# Lab notebook: a minibinder for a bacterial nucleotidyltransferase domain

Target, a nucleotidyltransferase domain-containing protein from Bacteria: MIGLSQKELEILKEVFKKFDNIKEVILFGSRALGKHRPSSDIDLAIKGNVDINTLSKLKFTLEEDTNLPYFFDVVIYDNLDNLELKKHIDEFGKRIL

Starting minibinder, the first running best: QSLDALVREGYGDLENGNYEEADRVYERVKRILVRLYERVWSLADTDVAAALYYYEKAEEVKRRSRKFDRKYKESRAERAAAQ

A model of the two together, with the target as the first chain:
């Protein structure tokens, strides 16, 4: 469906649990729409008491401390200026935390 | 050695099966990223504009190393599966 195995999804969830200030993680983009390729980026929007410190630590952990062969594009939902992107996340996003 | 030259060397190493050399390139790029991220983390609470500046520099490194990083991670996964 989103192109991640159950094991891969569990790995992501274990990373998210390390951040008690992240309230929600929403997968969006091509994987949420079912239009992705196997090598497509994993697009994540985070909500909560989050800032650039949280964003950068999460992205580093996901990309450098897992064995997953994916790039992650992580955004802070409340910081987005692009209303079309916010609508996409709201309408088609898939909550994974 | 410039980032572009380093990354080009690493990509060639992967194509040629020179995995020990590719590992060294990957670790050097990772060290560059760690240094940039450490600046982000040290500044995030006191100088958000400076933290964002270093975050964008780390993103630039990722963009310039993207092809190598993807191929490296794919190669690492394939080698791990093969034992």
């Amino acid at each position: 469906m989103i192109g991640l195995s159950q094991k891969e999804l569990e790995i992501l969830k274990e990373v998210f649990k390390k951040f008690d200030n992240i309230k929600e993680v929403i997968l969006f983009g091509s994987r949420a729409l079912g239009k992705h390729r196997p090598s497509s980026d994993i697009d994540l929007a985070i909500k909560g008491n989050v800032d650039i410190n949280t964003l950068s630590k999460l992205k580093f952990t996901l990309e450098e401390d897992t064995n997953l062969p994916y790039f992650f594009d992580v955004v802070i939902y409340d910081n987005l200026d692009n209303l079309e992107l916010k609508k996409h996340i709201d309408e088609f996003g898939k909550r994974i935390l | 050695q410039s980032l572009d030259a380093l990354v080009r060397e690493g990509y060639g190493d992967l194509e040629n099966g020179n995995y020990e050399e590719a590992d060294r390139v990957y670790e050097r790029v990772k060290r560059i990223l760690v240094r940039l991220y450490e600046r982000v983390w040290s500044l995030a609470d006191t100088d958000v504009a400076a933290a964002l500046y270093y975050y964008e520099k780390a993103e630039e490194v990722k963009r310039r190393s993207r092809k190598f990083d993807r191929k490296y991670k794919e190669s690492r996964a394939e080698r791990a599966a093969a034992q």

Every structure and every binding effect described here was computed, not measured.

## 1. L33E + Y55L

Both edits fell on binder helices. L33, on helix 2, only grazed the target's E64. Y55, on helix 3, lay against the target's I52, L55 and S56.

Affinity annotation (L33E + Y55L): a large predicted decline from the running best, which was kept. Neither new side chain settled into a dependable position. E33 put a negative charge near the acidic E64, and L55 gave up an aromatic ring; either may have hurt, and the pair cannot be separated here.

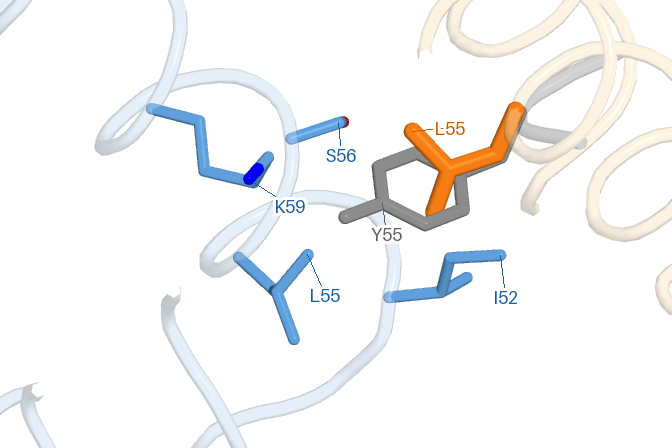
Close-up of Y55L, with the old side chain in gray, the new one in orange and the target's I52, L55, S56 and K59 in blue. Dashes in these pictures mark polar contacts in a single prediction; the text counts only contacts that most of the models share.

## 2. K30R + L52E

K30, on binder helix 2, made only light contact with the target's F60, E64 and D65. L52, at helix 3, had no lasting contact with the target.

Note on K30R + L52E: binding was predicted to go up, and both edits were carried forward. R30 now lay against E64 and formed a salt bridge with it, while E52 still had no lasting contact. The new charge pairing is a likely contributor, though L52E was never tested apart from it.

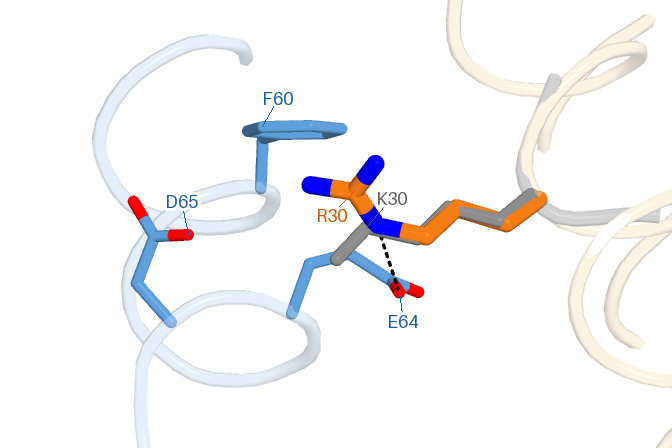
Close-up of K30R beside the target's F60, E64 and D65.

## 3. W41T

W41 sat on binder helix 2. Its side chain hydrogen-bonded to the target's S56 and covered K57 and F60.

If W41T had gone ahead, the running best would have remained by far the better predicted binder of the target, so the edit was dropped. T41 hydrogen-bonded to N53 and rested against it, and the neighboring V40 picked up I52. Those gains did not make up for the change. The probable reason is size: threonine is too small to replace the broad aromatic surface that had covered K57 and F60.

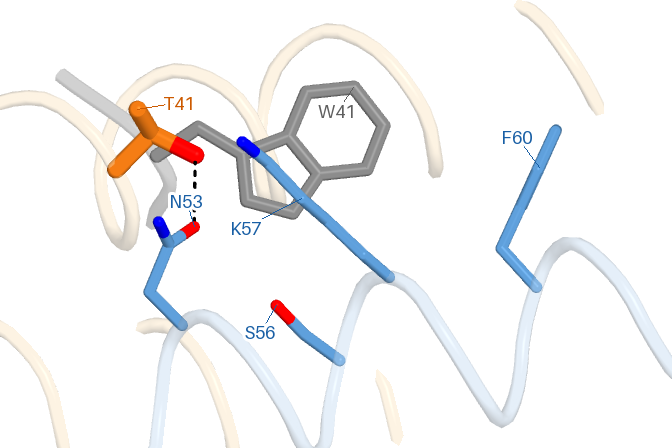
Close-up of W41T beside the target's N53, S56, K57 and F60.

## 4. R30F + A44V

Both positions are on binder helix 2. R30, carried forward from the second mutant, held its salt bridge with the target's E64. A44 was a small residue resting against N53.

Binding of the binder after R30F + A44V was predicted to be far worse than that of the running best, which stayed in place. F30 still touched E64 but could not pair with its charge. V44 still touched N53, and the binder's D45 was no longer close to the target's D51. The lost salt bridge may have contributed, but so may the bulkier residue at 44.

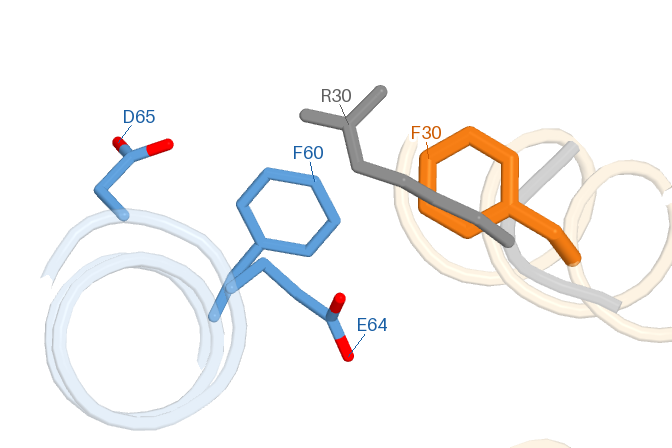
Close-up of R30F beside the target's F60, E64 and D65.

## 5. R30V + Y55V

This mutant changed R30 again, with its salt bridge to the target's E64, together with Y55, which lay across I52, L55 and S56.

Variant R30V + Y55V -> predicted affinity loss, and a large one; the running best stood. Neither valine found a dependable position. Valine has neither arginine's charge nor tyrosine's ring, so both edits removed something the interface had been using. Their separate shares are unknown.

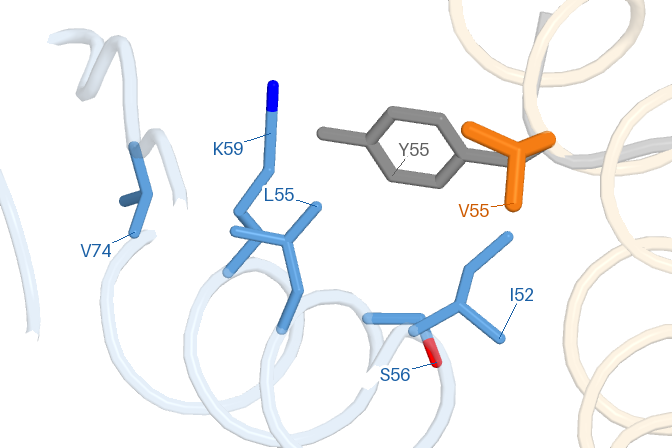
Close-up of Y55V beside the target's I52, L55, S56, K59 and V74.

## 6. Y55F

Y55 was edited alone this time. The swap kept the aromatic ring and removed only the hydroxyl. The old side chain touched the target's I52, L55 and S56.

Affinity annotation (Y55F): no predicted departure from the running best, which was retained. F55 kept all three contacts and also reached K59. The ring probably does most of the work here, with the hydroxyl adding little.

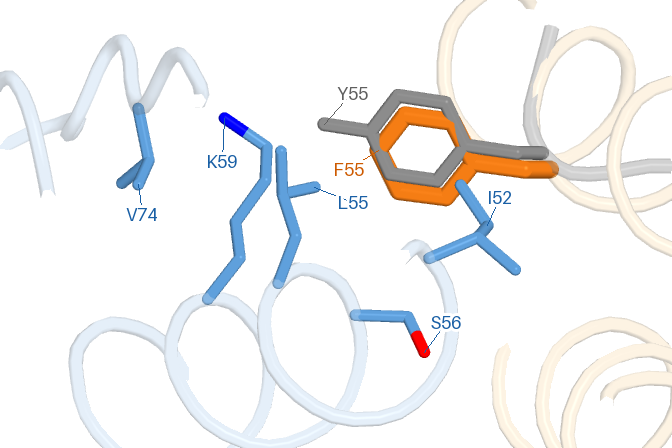
Close-up of Y55F beside the target's I52, L55, S56, K59 and V74.

## 7. L33Y

L33, on binder helix 2, had only a slight touch on the target's E64. Tyrosine is larger and brings a polar hydroxyl.

Note on L33Y: binding was predicted to stay put, and the edit was not adopted. Y33 did hydrogen-bond to E64 and lie against it. Elsewhere, the binder's Y55 reached K59 and its K62 formed a salt bridge with E64. The contacts do not explain why these additions brought no predicted benefit.

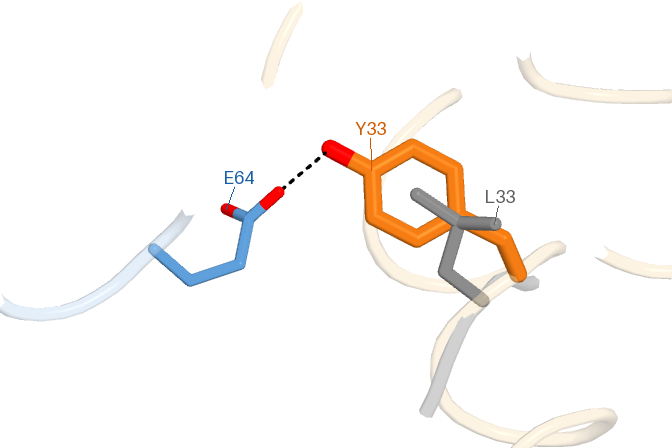
Close-up of L33Y beside the target's E64.

## 8. D69L

D69, on binder helix 3, rested against the target's F71 but also sat near E64, another negative charge.

If D69L went ahead, the running best was predicted to be outperformed as a binder of the target, and the edit was carried forward. L69 kept the contact with F71 and no longer placed an acid near E64. Y55 also gained a hydrogen bond to K59 and lay against it. Swapping a repelling charge for a greasy side chain beside an aromatic one is the likely source of the gain.

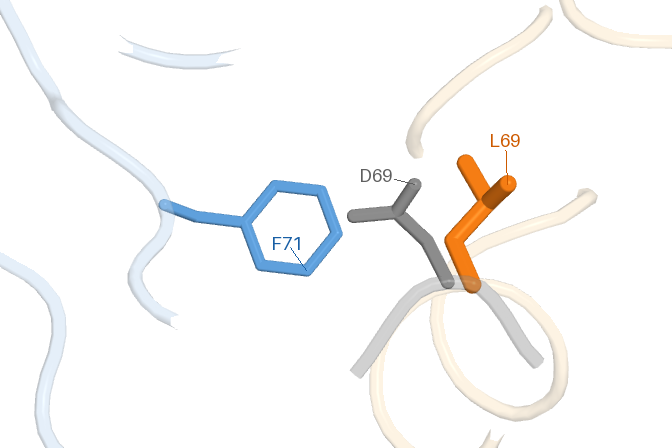
Close-up of D69L beside the target's F71.

## 9. K62G

K62, on binder helix 3, was in a mixed setting: it formed a salt bridge with the target's E63 while sitting close to K59, a like charge. Glycine removed the side chain altogether.

Binding of the binder after K62G was predicted to be on par with that of the running best, so nothing was carried forward. G62 had no lasting contact. The binder's Y55 lost its hydrogen bond to K59, and its E59 came near the target's D73, also acidic. One plausible reading is that the lysine's attraction to E63 had been largely offset by its repulsion from K59.

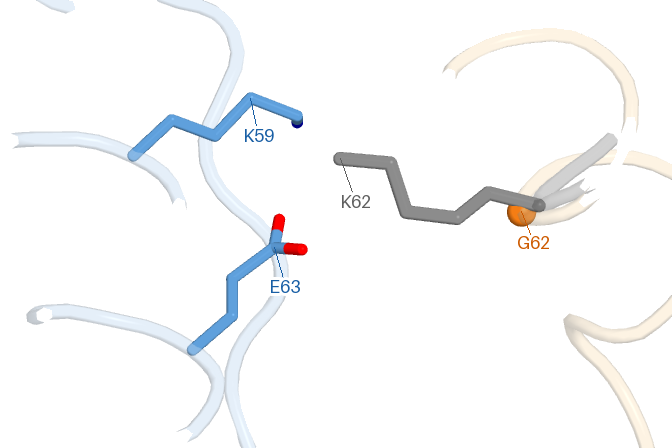
Close-up of K62G beside the target's K59 and E63.

## 10. A44V + R76L

A44, on binder helix 2, rested against the target's N53. R76, on helix 3, made only marginal contact with N67.

Variant A44V + R76L -> predicted affinity loss, again large, and the running best was unchanged. V44 still touched N53, L76 had no lasting contact, and the binder's D45 moved away from the target's D51. The added bulk at 44 is a suspect, since A44V was also part of the poor fourth mutant, but it was never tested alone.

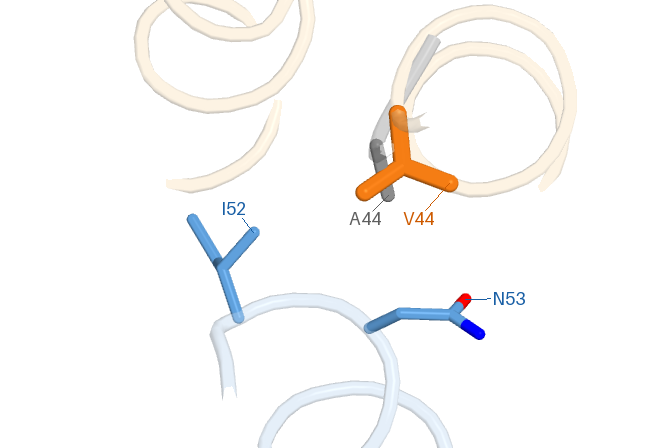
Close-up of A44V beside the target's I52 and N53.

## 11. E59L + K62Q

These helix 3 positions both face the target's K59. The binder's E59 formed a salt bridge with it. K62 sat near it as a like charge while pairing with E63.

Affinity annotation (E59L + K62Q): a predicted improvement over the running best, with both edits carried forward. L59 lay along K59. Q62 hydrogen-bonded to both K59 and E63 and touched F71. The binder's K73 gained a salt bridge with E64, while Y55 lost its hydrogen bond to K59. A neutral glutamine can bond to a lysine and a glutamate alike without repelling either, which may be part of the gain; what L59 added is not known.

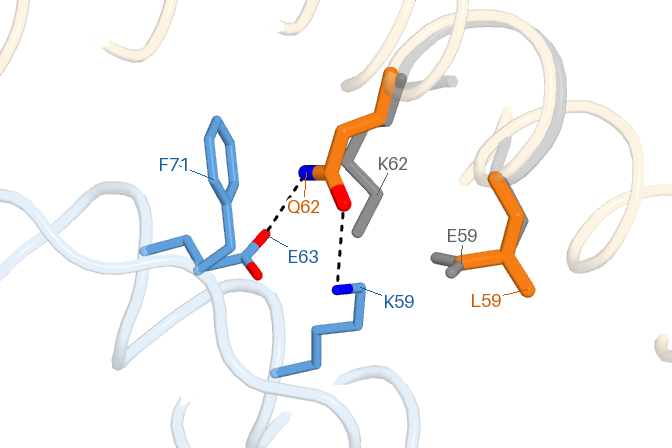
Close-up of K62Q and E59L beside the target's K59, E63 and F71.

## 12. Q62K + L69M

This mutant put lysine back at 62, where Q62 had been bonding to the target's K59 and E63 and touching F71. It also exchanged L69, which lay on F71, for methionine.

Note on Q62K + L69M: binding was predicted to go down, and the running best was kept. K62 formed salt bridges with E63 and E64 and still touched F71, and M69 stayed on F71. However, the hydrogen bond to K59 was gone, as was K73's salt bridge with E64. Restoring a positive charge near K59 may have cost something, though L69M could share the blame.

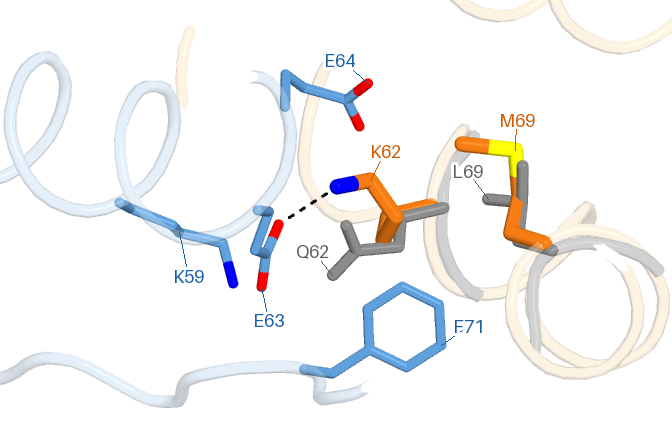
Close-up of Q62K and L69M beside the target's K59, E63, E64 and F71.

## 13. V7A + E74I

V7, on binder helix 1, had no lasting contact with the target. E74, on helix 3, only brushed P69.

If V7A + E74I went ahead, the running best was predicted to be matched as a binder of the target, and neither edit was adopted. A7 remained out of contact and I74 still only brushed P69, while the binder's K73 additionally touched F71. Both edits lie at or beyond the rim of the interface, which fits the small effect.

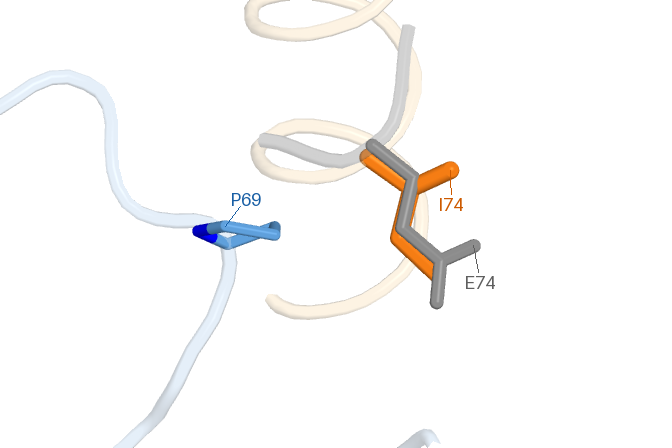
Close-up of E74I beside the target's P69.

## 14. Y55F + K67A

Y55 was touching the target's I52, L55, S56 and K59. K67, also on binder helix 3, had no lasting contact.

Binding of the binder after Y55F + K67A was predicted to be on par with that of the running best, which stayed. F55 kept all four contacts, A67 made none, and the binder's V40 gained I52. As in the sixth mutant, keeping the ring appears to be enough.

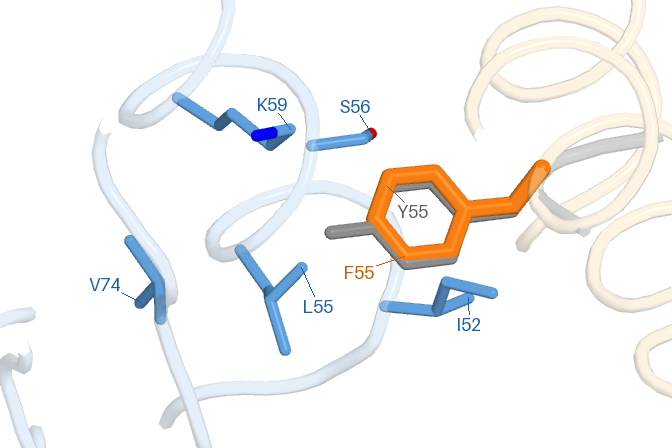
Close-up of Y55F beside the target's I52, L55, S56, K59 and V74.

## 15. A5E + S42A

A5 is on binder helix 1 and S42 on helix 2. Neither had a lasting contact with the target.

Variant A5E + S42A -> predicted affinity parity, with no change to the running best. E5 and A42 were equally out of contact; the one gain was K73 touching F71. Positions this detached from the target would be expected to matter little.

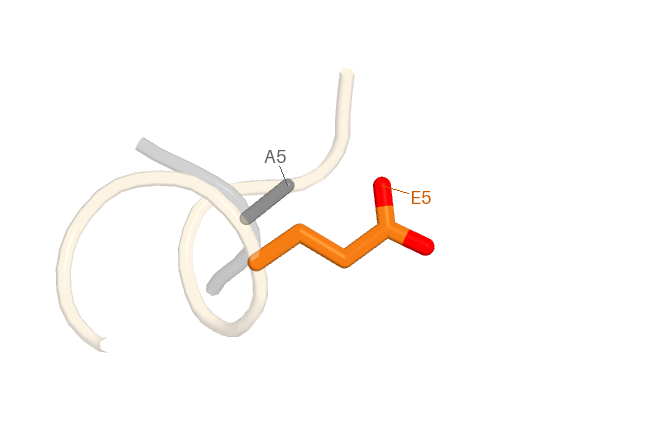
Close-up of A5E, where no target residue is close enough to be drawn.

## 16. R30E + R70Q

R30 held its salt bridge with the target's E64, and here its charge was reversed. R70, on binder helix 3, lay against S39 and F71.

Affinity annotation (R30E + R70Q): no predicted departure from the running best, which was retained. E30 now sat near E64 as a like charge, and K73 lost its own salt bridge there, though it touched F71. The side chain of Q70 hydrogen-bonded to the backbone of P69 and stayed on F71. The new bond may have offset the poorer charge match, but the contacts do not settle it.

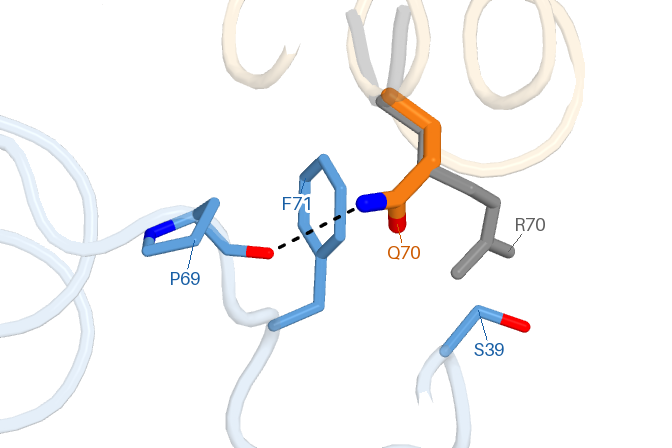
Close-up of R70Q beside the target's S39, P69 and F71.

## 17. R30N + W41D

R30 was paired with the target's E64. W41 was hydrogen-bonded to S56 and covered K57 and F60.

Note on R30N + W41D: binding was predicted to go down by a large margin, and the running best stood. N30 made only faint contact with F60 and E64. D41 formed a hydrogen bond to N53 and a salt bridge with K57, while V40 gained I52 and K73 gained F71. A small charged residue cannot supply tryptophan's aromatic surface, which probably matters most here, given the outcome of W41T alone.

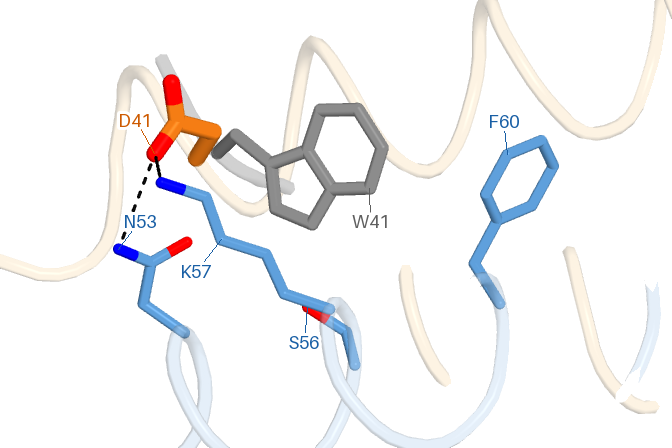
Close-up of W41D beside the target's N53, S56, K57 and F60.

## Final design

The overall best was the eleventh mutant, carrying K30R, L52E, E59L, K62Q and D69L. It is predicted to bind far better than the starting design.

Final sequence: QSLDALVREGYGDLENGNYEEADRVYERVRRILVRLYERVWSLADTDVAAAEYYYEKALEVQRRSRKFLRKYKESRAERAAAQ

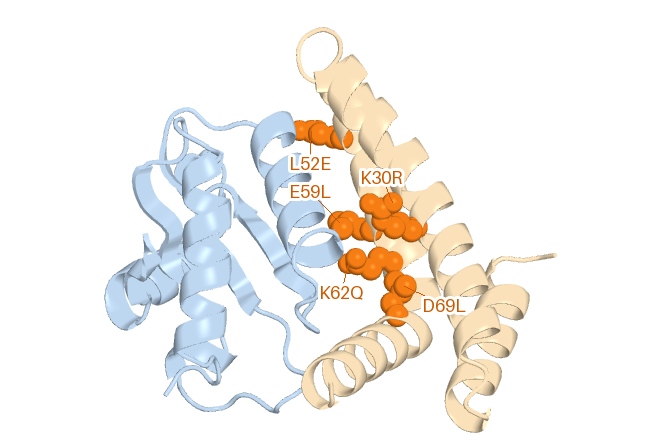
The whole final complex, with the target in pale blue, the binder in pale orange and the side chains that differ from the start as orange spheres.

## What this target wants from a binder

The predictions favor a binder whose helices 2 and 3 carry the interface, with large aromatic side chains at two positions. Position 41 wants tryptophan over the target's K57 and F60: threonine alone was far worse, and aspartate fared no better in a pair. Position 55 wants an aromatic ring against I52, L55 and S56. Tyrosine and phenylalanine were equivalent, whereas leucine and valine appeared only in poor pairs.

Position 69 favors a greasy residue on F71, and leucine clearly beat aspartate. Near K59, the predictions favor leucine at 59 with glutamine at 62, though the two were tested only together. Lysine at 62 gained nothing over glycine.

The target's E63 and E64 invite positive or hydrogen-bonding partners, such as R30 and K73. That preference is soft at position 30, because glutamate there, paired with R70Q, was predicted to cost nothing. Position 44 probably wants to stay small, since both mutants with valine there did badly, each alongside another edit.

The things to avoid are trimming the aromatic residues at 41 and 55, placing an acid at 69, and counting on a new polar contact to repay lost aromatic surface. Y26, V34, Y37 and R66 also touch the target in the final model, but they were never varied, so their importance remains open.